Substitutions in an antibody Fv against a Bacillus DUF3221 domain-containing protein

Target, the DUF3221 domain-containing protein: MLLSGCGYKEGDTFIVKENITGGKSIEAYQEAVEEANKDGTLDVGGDIQSVFKGDKVMFLEENKDKGFVLVQYLDGAYEDEQVWIPEEVFKYAVEK

Starting Fv, with VH and VL each numbered sequentially: VH: QVQLVQSGAEMKKPGSSVKVSCKASGGNFSLHATDWVRQAPGQGLEWMGGILPISGNTKYAEKFQGRLTITADRATNTAYMELSSLRFEDTAIYYCARDNHLGVIIDVFDYWGQGTLVTVSS VL: DIVMTQSPLSLPVTPGEPASISCRSNQSSLKSDGNYDLNWYLQRPGQSPQVLIYFLSRRFPGVPDRFSGSGSGTDFTLKISRVEAEDVGVYYCMQALKRSVTFGPGTKVDIK

Computed backbone of the complex, before any changes:
């Protein structure tokens, strides 16, 4: 298993310390946030999911060109689902 | 721990403007939206608008469009609201509040400032 | 425009007894995941508001489990299973839909 450019490796687990959101795809996330910036509050659901404080997640991979990380829920209502989260947001929101 | 500290009470005349500050500490000011909510004496809560500092994106309640400006200074972790053309009915306690999601606007307000009384009188 | 109502507007309570506060909206706030962006805040006398419940039923960390939120469609409820003296204050529901953030008028909870 190789380290990613962000210093995480596949299988690293984290506890979320701040509420964040992720998308089922990077494109879905970017589109939803762009619309929310025009039309108001981000609509959670469908392709957009909350990752709540206290959730446990596993790092899977990084898209370095777009600045996103892919994680998998390890517990909670969305256990085993995967979402893309902006790296800047993820690194601030989690702890090992 | 997260703390929001607001500027002190203001006495203003009708037709003037007021600028209220909200300094954040603990947590990430740039990644959390800061919203403004007011409460007139004996009345309920009224949302005014907010800003996400990292993007500079703002939104305003329609009622305040044209006379409310919300800004953020990321260097000092401080959000501001400025309300112009003040009227007697603008007398209220003005609160800042932090959105509890990082990097997006969800409108769940987890931490609140202590409030700033603005009194508009002749 | 979203209009939020609350019932009752004044709720005298006896410590140790349950209490229930209703909140109604003129528009459904159902999200695509089947949940609601419906929040409850408590403002104790002389204090700033504090969040109790968000996303309909999710308790904010540190909020006692005697508080619970539920509802569907346009009708929402905050329940306190056993009222305590510290629970006095004004309870506001709040709904965010697109560019509109609206608080209910508040329910004042007082000890009888």
């Amino acid at each position: 298993m190789l380290l990613s450019g962000c210093g995480y490796k596949e299988g690293d687990t984290f506890i979320v310390k701040e509420n964040i959101t992720g998308g089922k795809s990077i494109e879905a996330y970017q589109e939803a946030v762009e619309e929310a910036n025009k039309d108001g509050t981000l609509d959670v659901g469908g392709d957009i999911q909350s990752v709540f404080k206290g959730d446990k997640v596993m790092f899977l991979e990084e898209n370095k060109d777009k600045g996103f990380v892919l994680v998998q829920y390890l517990d909670g209502a969305y256990e085993d689902e995967q979402v893309w989260i902006p790296e800047e947001v993820f690194k601030y929101a989690v702890e090992k | 721990q997260v703390q929001l500290v607001q500027s002190g009470a203001e006495m203003k005349k009708p037709g003037s403007s007021v600028k209220v500050s909200c300094k954040a500490s603990g947590g990430n000011f740039s990644l959390h939206a800061t919203d403004w909510v007011r409460q007139a004496p004996g009345q309920g809560l009224e949302w005014m608008g907010g800003i996400l500092p990292i993007s500079g994106n703002t939104k305003y309640a329609e009622k305040f469009q044209g006379r409310l400006t919300i800004t953020a200074d990321r260097a000092t972790n401080t959000a501001y609201m400025e309300l112009s053309s003040l009227r007697f009915e603008d007398t209220a306690i003005y609160y800042c509040a932090r959105d509890n999601h990082l990097g997006v606007i969800i409108d769940v307000f987890d931490y609140w400032g202590q409030g700033t009384l603005v009194t508009v009188s002749s | 425009d979203i209009v939020m109502t609350q019932s009752p507007l004044s709720l005298p309570v006896t410590p140790g007894e349950p209490a229930s506060i209703s909140c109604r909206s003129n528009q459904s706030s159902l999200k695509s995941d089947g949940n609601y962006d419906l929040n409850w805040y408590l403002q104790r006398p002389g204090q700033s508001p504090q969040v109790l419940i968000y996303f309909l039923s999710r308790r904010f960390p540190g909020v006692p489990d005697r508080f619970s939120g539920s509802g569907s469609g346009t009708d929402f409820t905050l329940k306190i299973s056993r009222v305590e003296a510290e629970d006095v204050g004004v309870y506001y529901c709040m709904q965010a839909l697109k560019r509109s953030v609206t608080f209910g008028p508040g329910t004042k909870v007082d000890i009888k």

Every structure and binding outcome below was predicted by computation, and nothing was measured.

Candidate 1. The first substitution was VH Leu102→Phe, in CDR-H3. The leucine lay against target Glu18, Ile20, Val89 and Ala93, and its backbone hydrogen-bonded to that of target Asn19. Predicted binding was far weaker, and the starting design remained the current lead. The complex could not be modelled reliably, possibly because a rigid ring did not fit the space the leucine had filled.

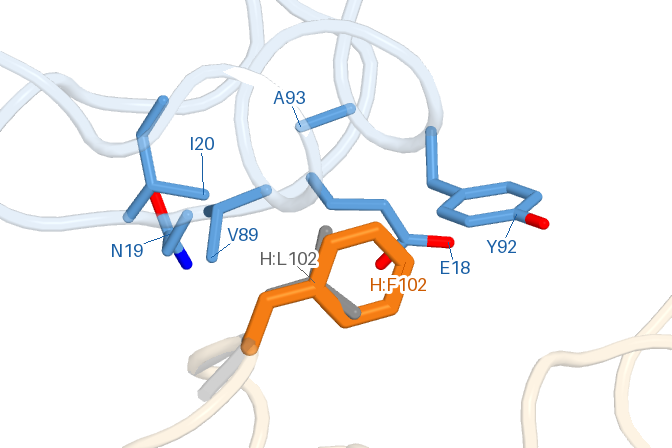
VH Leu102→Phe near target Ile20, Val89 and Ala93, with the old side chain in gray, the new one in orange and target residues in blue. Here and below, any dashes link polar atoms that lie close in one sampled model; only those that persist from model to model count as bonds in the text.

Candidate 2. VH Gly103→Val + VL Arg99→Tyr changed a CDR-H3 glycine with no steady target contact and a CDR-L3 arginine that touched target Asp39. The predicted effect was strongly negative, and both were discarded. No dependable binding arrangement emerged. Valine may have restricted the loop backbone, or the positive charge beside Asp39 may have been missed, but the two effects could not be separated.

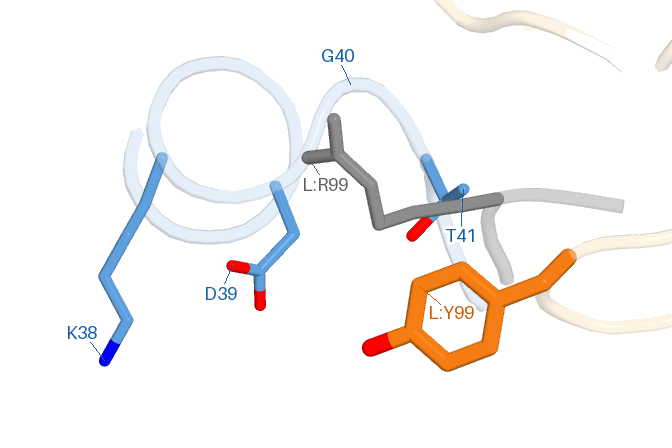
VL Arg99→Tyr with target Lys38, Asp39, Gly40 and Thr41.

Candidate 3. VL Arg58→Leu replaced a CDR-L2 residue resting on target Phe52. Predicted affinity decreased, so arginine stayed. Leucine still reached Phe52, and VL Lys31 gained contact with target Val44, but VL Tyr54 lost its hydrogen bond to target Asn19. A long, positive side chain may suit this acidic target better than a purely hydrophobic one.

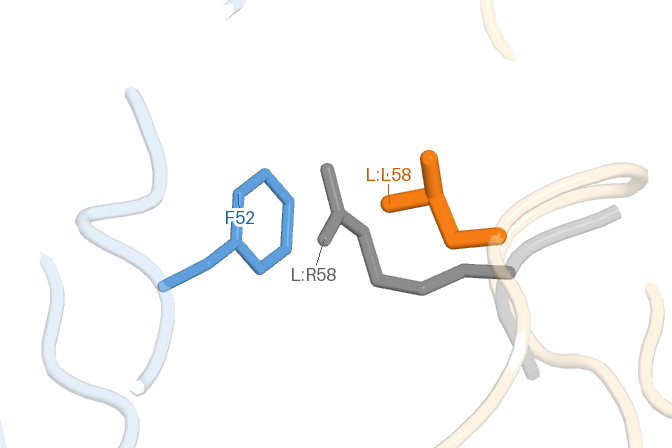
VL Arg58→Leu beside target Phe52.

Candidate 4. VH Asn28→Ser + VH Ile105→Val altered CDR-H1 and CDR-H3. Asn28 touched target Tyr92, while Ile105 leaned on target Thr41 and formed a backbone hydrogen bond with target Leu42. The pair was expected to reduce affinity and was dropped. Ser28 kept the Tyr92 contact, but Val105 only grazed target Gly40 and Leu42, without the backbone bond. The bond from VL Tyr54 to target Asn19 also disappeared. Looser seating of CDR-H3 was a plausible cause, although neither substitution was tested alone.

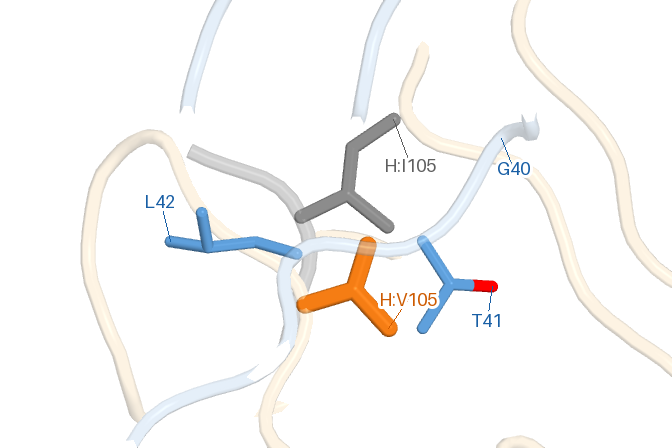
VH Ile105→Val with target Gly40, Thr41 and Leu42.

Candidate 5. VH His101→Phe changed a CDR-H3 residue that sat against target Asn19 and Ile20 and hydrogen-bonded to target Ser50. Predicted binding was much stronger, and this became the current lead. Phenylalanine gave up the Ser50 bond but extended its contact to target Thr21. Elsewhere, VH Ile105 reached target Gly40, VL Ser32 hydrogen-bonded to target Asp43, and VL Arg99 formed a salt bridge with target Asp39, while VH Arg98 lost its bridge to target Glu18. A larger, less polar ring probably covered the surface around Ile20 better.

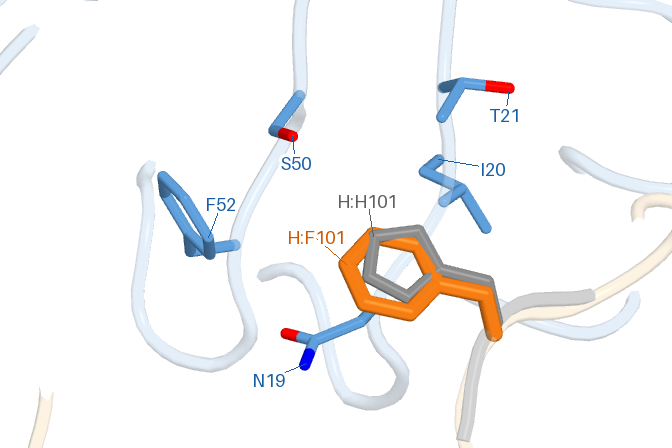
VH His101→Phe among target Asn19, Ile20, Thr21 and Ser50.

Candidate 6. VH Phe101→Leu put an aliphatic side chain where the ring had covered target Asn19, Ile20 and Thr21. Predicted affinity decreased sharply, and phenylalanine was retained. The model gave no trustworthy placement of the Fv. Hydrophobicity alone seemed insufficient here, suggesting that the broad, flat ring mattered.

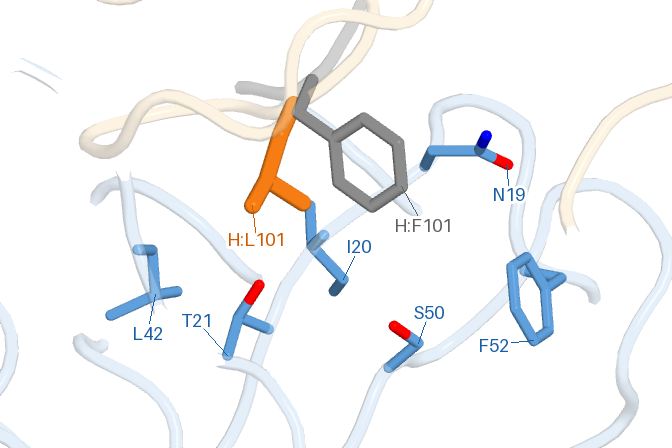
VH Phe101→Leu with target Asn19, Ile20 and Thr21.

Candidate 7. VH Phe101→Asp exchanged the same ring, over target Asn19 to Thr21, for a short acidic group. The predicted effect was heavily negative, leaving the current lead unchanged. Aspartate touched Asn19 and hydrogen-bonded to Thr21 but no longer met Ile20. Hydrogen bonds from VH Asn100 to target Asn19 and from VL Ser32 to target Asp43 were lost too. A polar bond apparently could not replace the ring's nonpolar contact.

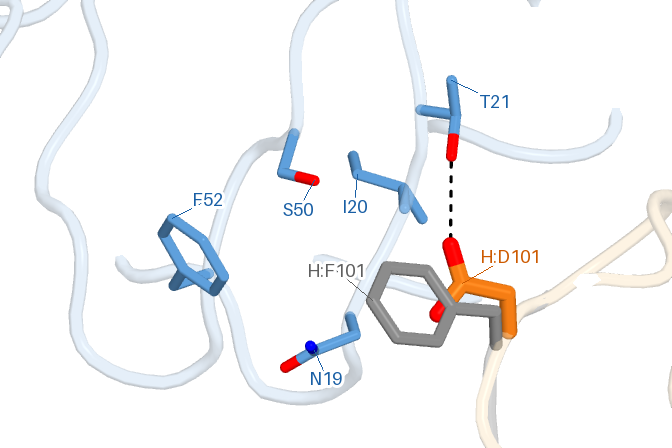
VH Phe101→Asp beside target Asn19, Ile20 and Thr21.

Candidate 8. VH Val104→Arg + VL Arg58→Tyr replaced residues touching target Leu42 and Phe52, respectively. Predicted binding was far weaker, and neither was kept. Both contacts survived, Arg104 added hydrogen bonds to target Thr21 and Ser50, and CDR-H1 gained contacts with target Glu88 and Tyr92. However, VH Phe101 lost target Thr21, VH Leu102 lost target Ala93, and VH Lys59 lost its bond to target Thr41. The long arginine may have crowded the neighboring CDR-H3 residues, though the tyrosine could also have contributed.

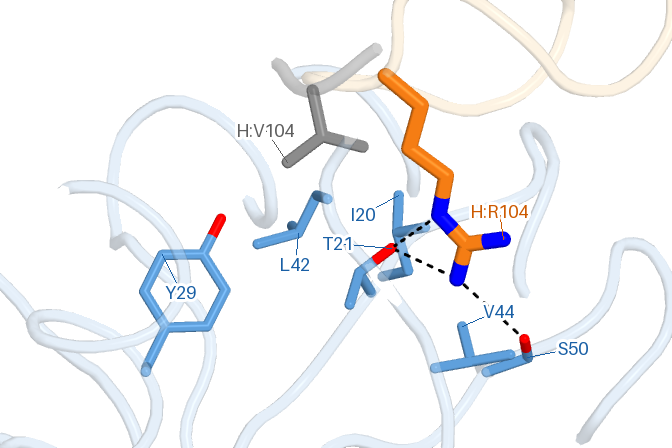
VH Val104→Arg with target Thr21, Leu42 and Ser50.

Candidate 9. VH Leu102→His placed a polar ring at the site bordered by target Glu18, Ile20, Val89 and Ala93. It was expected to reduce affinity greatly and was set aside. Histidine preserved the backbone pairing with target Asn19 and added a hydrogen bond to that backbone, but it lost Ala93. VH Asn57 also lost its bond to target Asn37. This largely nonpolar site probably matched leucine better in both shape and polarity.

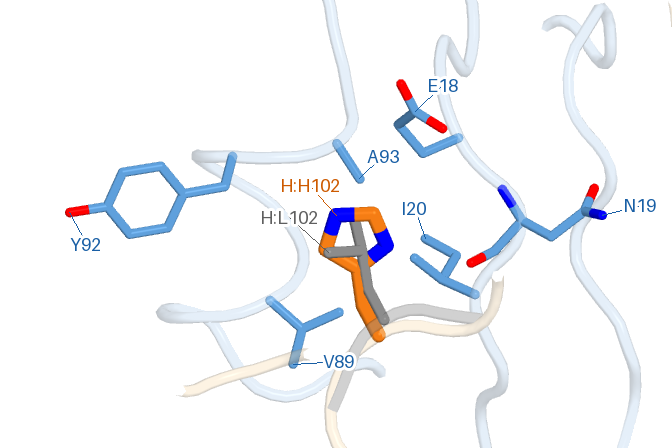
VH Leu102→His among target Asn19, Ile20, Val89 and Ala93.

Candidate 10. VH Asn57→Thr + VL Asp33→Lys changed a CDR-H2 residue that touched and hydrogen-bonded to target Asn37, and a CDR-L1 residue lying against target Gly45. Predicted affinity increased, and both entered the current lead. Thr57 kept the interactions with Asn37, while Lys33 made no steady contact in this model. VH Ile105 lost contact with target Gly40, and VL Ser32 with target Gly45. The contacts did not explain the gain. Reversing a negative charge near the target loop carrying Asp43 and Asp47 may have helped, but that substitution was not isolated.

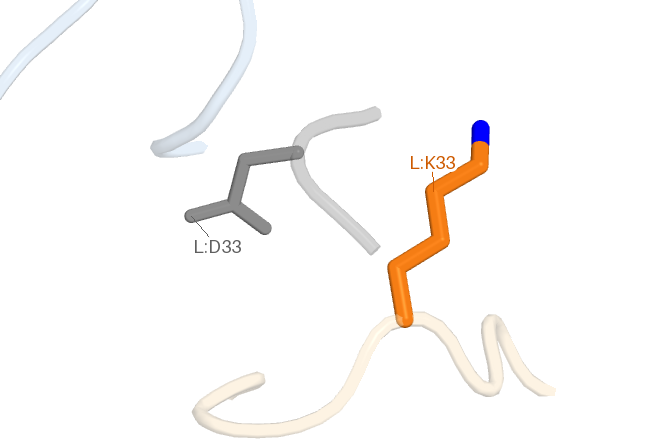
VL Asp33→Lys, with the old binder laid onto the new pose and no target residue close enough to draw.

Candidate 11. VH Asn100→Ile replaced a CDR-H3 residue that touched and hydrogen-bonded to target Asn19. Predicted binding was essentially unchanged, so asparagine stayed. Isoleucine kept the contact without the bond, VL Tyr54 also lost its bond to Asn19, and VH Phe101 gained contact with target Ser50. These hydrogen bonds appeared dispensable, or else were offset by the added contact.

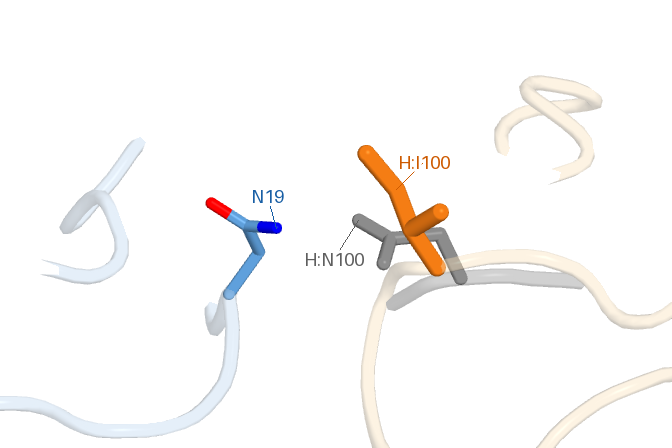
VH Asn100→Ile beside target Asn19.

Candidate 12. VH Leu102→Ile moved the branch point of the side chain nestled among target Glu18, Ile20, Val89 and Ala93. The predicted effect was strongly negative, and leucine was retained. Isoleucine kept the backbone bond to target Asn19 but no longer reached Val89, while VH Ile105 regained target Gly40. Since the isomers share size and hydrophobicity, this result, along with those for phenylalanine and histidine, pointed to a strict shape requirement.

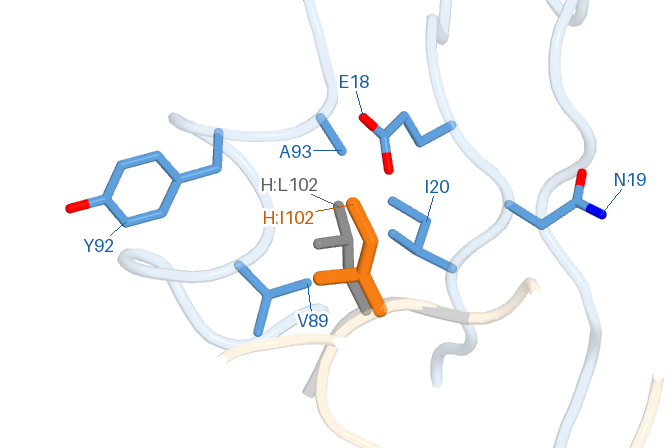
VH Leu102→Ile with target Ile20, Val89 and Ala93.

Candidate 13. VL Phe55→Lys changed a CDR-L2 ring that lay against target Phe52. Predicted binding was weaker, and the substitution was discarded. Lysine lost Phe52 and merely brushed target Val44 and Ser50. Contact between the aromatic rings was probably worth more here than an extra positive charge.

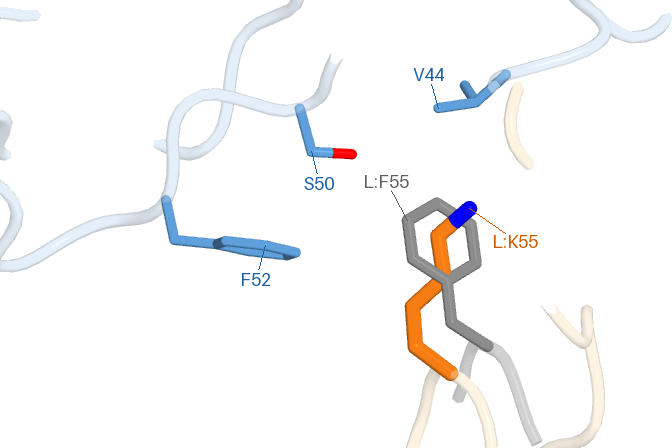
VL Phe55→Lys with target Val44, Ser50 and Phe52.

Candidate 14. VH Phe101→Ser + VL Arg58→Phe altered the residue covering target Asn19, Ile20 and Thr21 and one resting on target Phe52. Predicted affinity decreased steeply, and the current lead stood. The structure of the complex was too uncertain to assign contacts. Removing the ring at VH 101 and the charge at VL 58 had each been unfavorable before, so either or both could have been responsible.

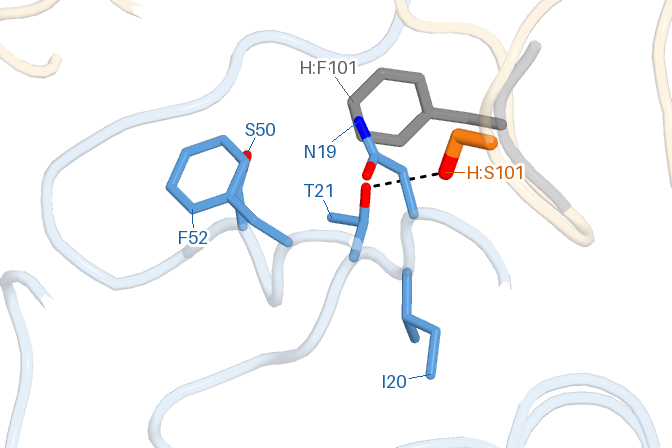
VH Phe101→Ser near target Asn19, Ile20 and Thr21.

Candidate 15. VL Phe60→Gln replaced a CDR-L2 residue that had no steady contact with the target. The predicted effect was positive, and this became the current lead. Glutamine made no steady contact either. VH Ile105 regained target Gly40, whereas VH Thr57 loosened from target Asn37 and VH Asn100 lost its interactions with target Asn19. These shifts offered no clear explanation, and the benefit was presumably indirect.

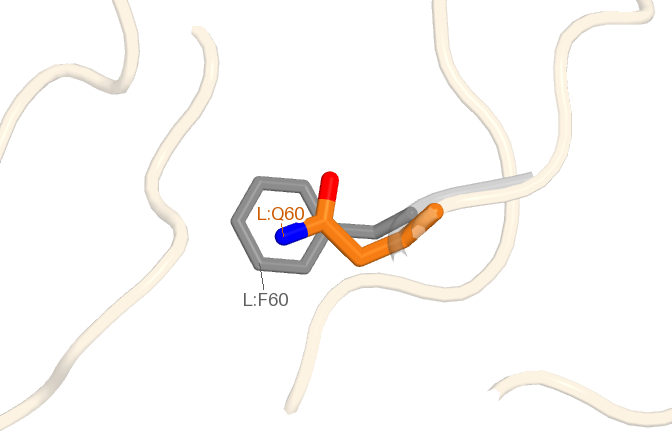
VL Phe60→Gln, with no target residue near enough to be shown.

Candidate 16. VH Thr57→Leu enlarged a residue that by now only skimmed target Asn37. The predicted effect was neutral, and threonine was kept. Leucine made fuller contact with Asn37, and VL Lys31 gained a hydrogen bond to target Thr41 as VH Lys59 lost its own. This position seemed to contribute little to the interface.

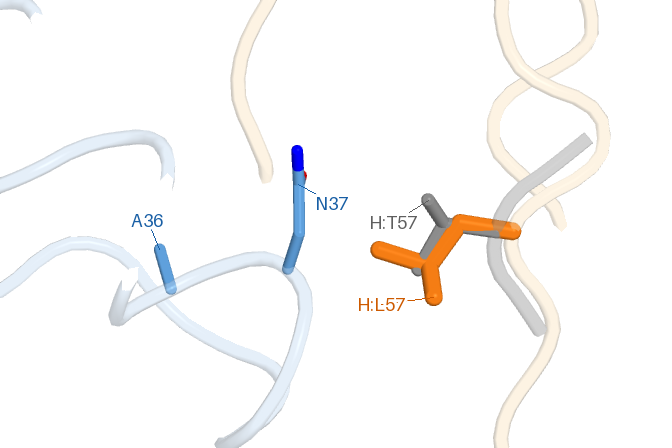
VH Thr57→Leu beside target Ala36 and Asn37.

Candidate 17. VL Arg58→Lys exchanged one basic residue for another against target Phe52. Predicted affinity stayed about level, and the current lead kept arginine. Lysine maintained the contact, VH Asn100 recovered its bond to target Asn19, and VL Arg99 lost a bond to the backbone of target Lys38. Set against the loss with leucine, this suggested that a long, positive side chain was the useful feature.

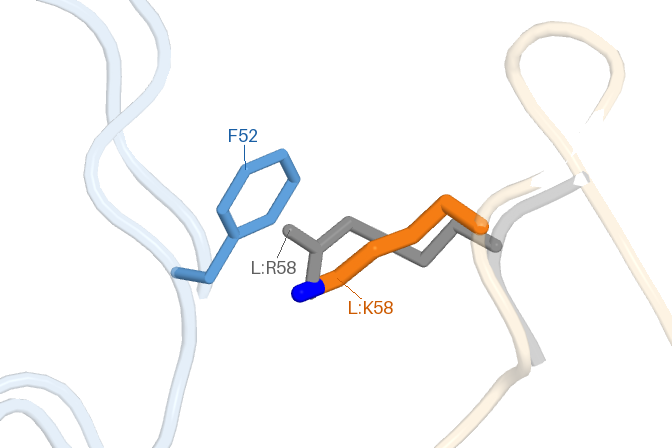
VL Arg58→Lys beside target Phe52.

Candidate 18. The substitutions were VH Ile105→Met + VL Lys33→Ser. Ile105 touched target Gly40 and Thr41 and paired with the backbone of target Leu42. In the current lead, Lys33 lay along target Asp43, Val44, Gly45 and Ile48 and formed a salt bridge with target Asp47. Predicted binding was about the same, and neither was adopted. Met105 kept only the backbone bond. Ser33 touched Gly45 and hydrogen-bonded to Asp43 and the Val44 backbone, while VH Lys59 gained a bond to the Gly40 backbone. These new bonds may have offset the lost contacts and salt bridge.

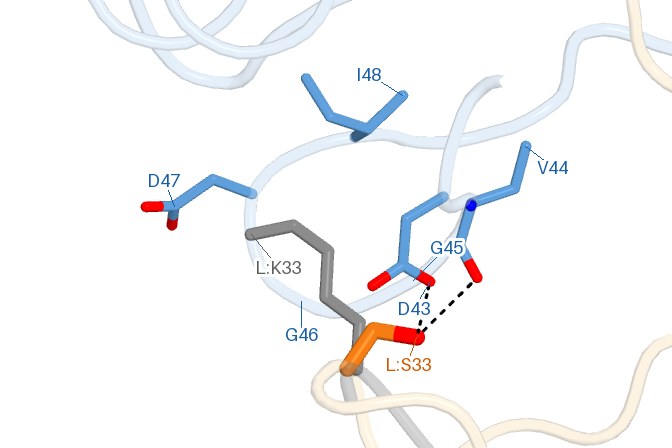
VL Lys33→Ser with target Asp43, Val44, Gly45, Asp47 and Ile48.

The best design was candidate 15, carrying VH Asn57→Thr + VH His101→Phe + VL Asp33→Lys + VL Phe60→Gln. Its interface was modelled with confidence, and its predicted binding was far stronger than that of the starting Fv.

Final sequence: VH: QVQLVQSGAEMKKPGSSVKVSCKASGGNFSLHATDWVRQAPGQGLEWMGGILPISGTTKYAEKFQGRLTITADRATNTAYMELSSLRFEDTAIYYCARDNFLGVIIDVFDYWGQGTLVTVSS VL: DIVMTQSPLSLPVTPGEPASISCRSNQSSLKSKGNYDLNWYLQRPGQSPQVLIYFLSRRQPGVPDRFSGSGSGTDFTLKISRVEAEDVGVYYCMQALKRSVTFGPGTKVDIK

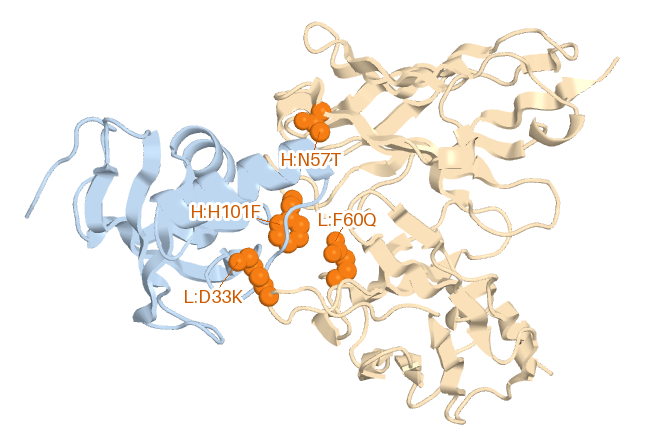
The whole final complex, with the target in pale blue, the binder in pale orange and side chains differing from the start as orange spheres.

Against this target, the predictions favored an interface centered on CDR-H3. They preferred an aromatic ring at VH 101, with phenylalanine the best tried, over target Asn19, Ile20 and Thr21. At VH 102 they preferred leucine specifically, reaching target Ile20, Val89 and Ala93. VH Val104, Ile105 and Ile106 supplied nonpolar contact along target Gly40 to Leu42, and the backbone bond from VH 105 to Leu42 appeared worth preserving.

Around target Phe52, the predictions favored phenylalanine at VL 55 and arginine or lysine at VL 58. Lysine or serine at VL 33 appeared compatible with the acidic target loop from Asp43 to Asp47, though both were tried only in pairs. Glutamine was preferred to phenylalanine at VL 60 for unclear reasons, and VH 57 and VH 100 tolerated change. The predictions argued against removing the ring at VH 101 or VL 55, reshaping VH 102, or giving up the charge at VL 58, and less conclusively against enlarging VH 103 or VH 104. Extra hydrogen bonds did not make up for lost nonpolar fit at VH 101 and VH 102.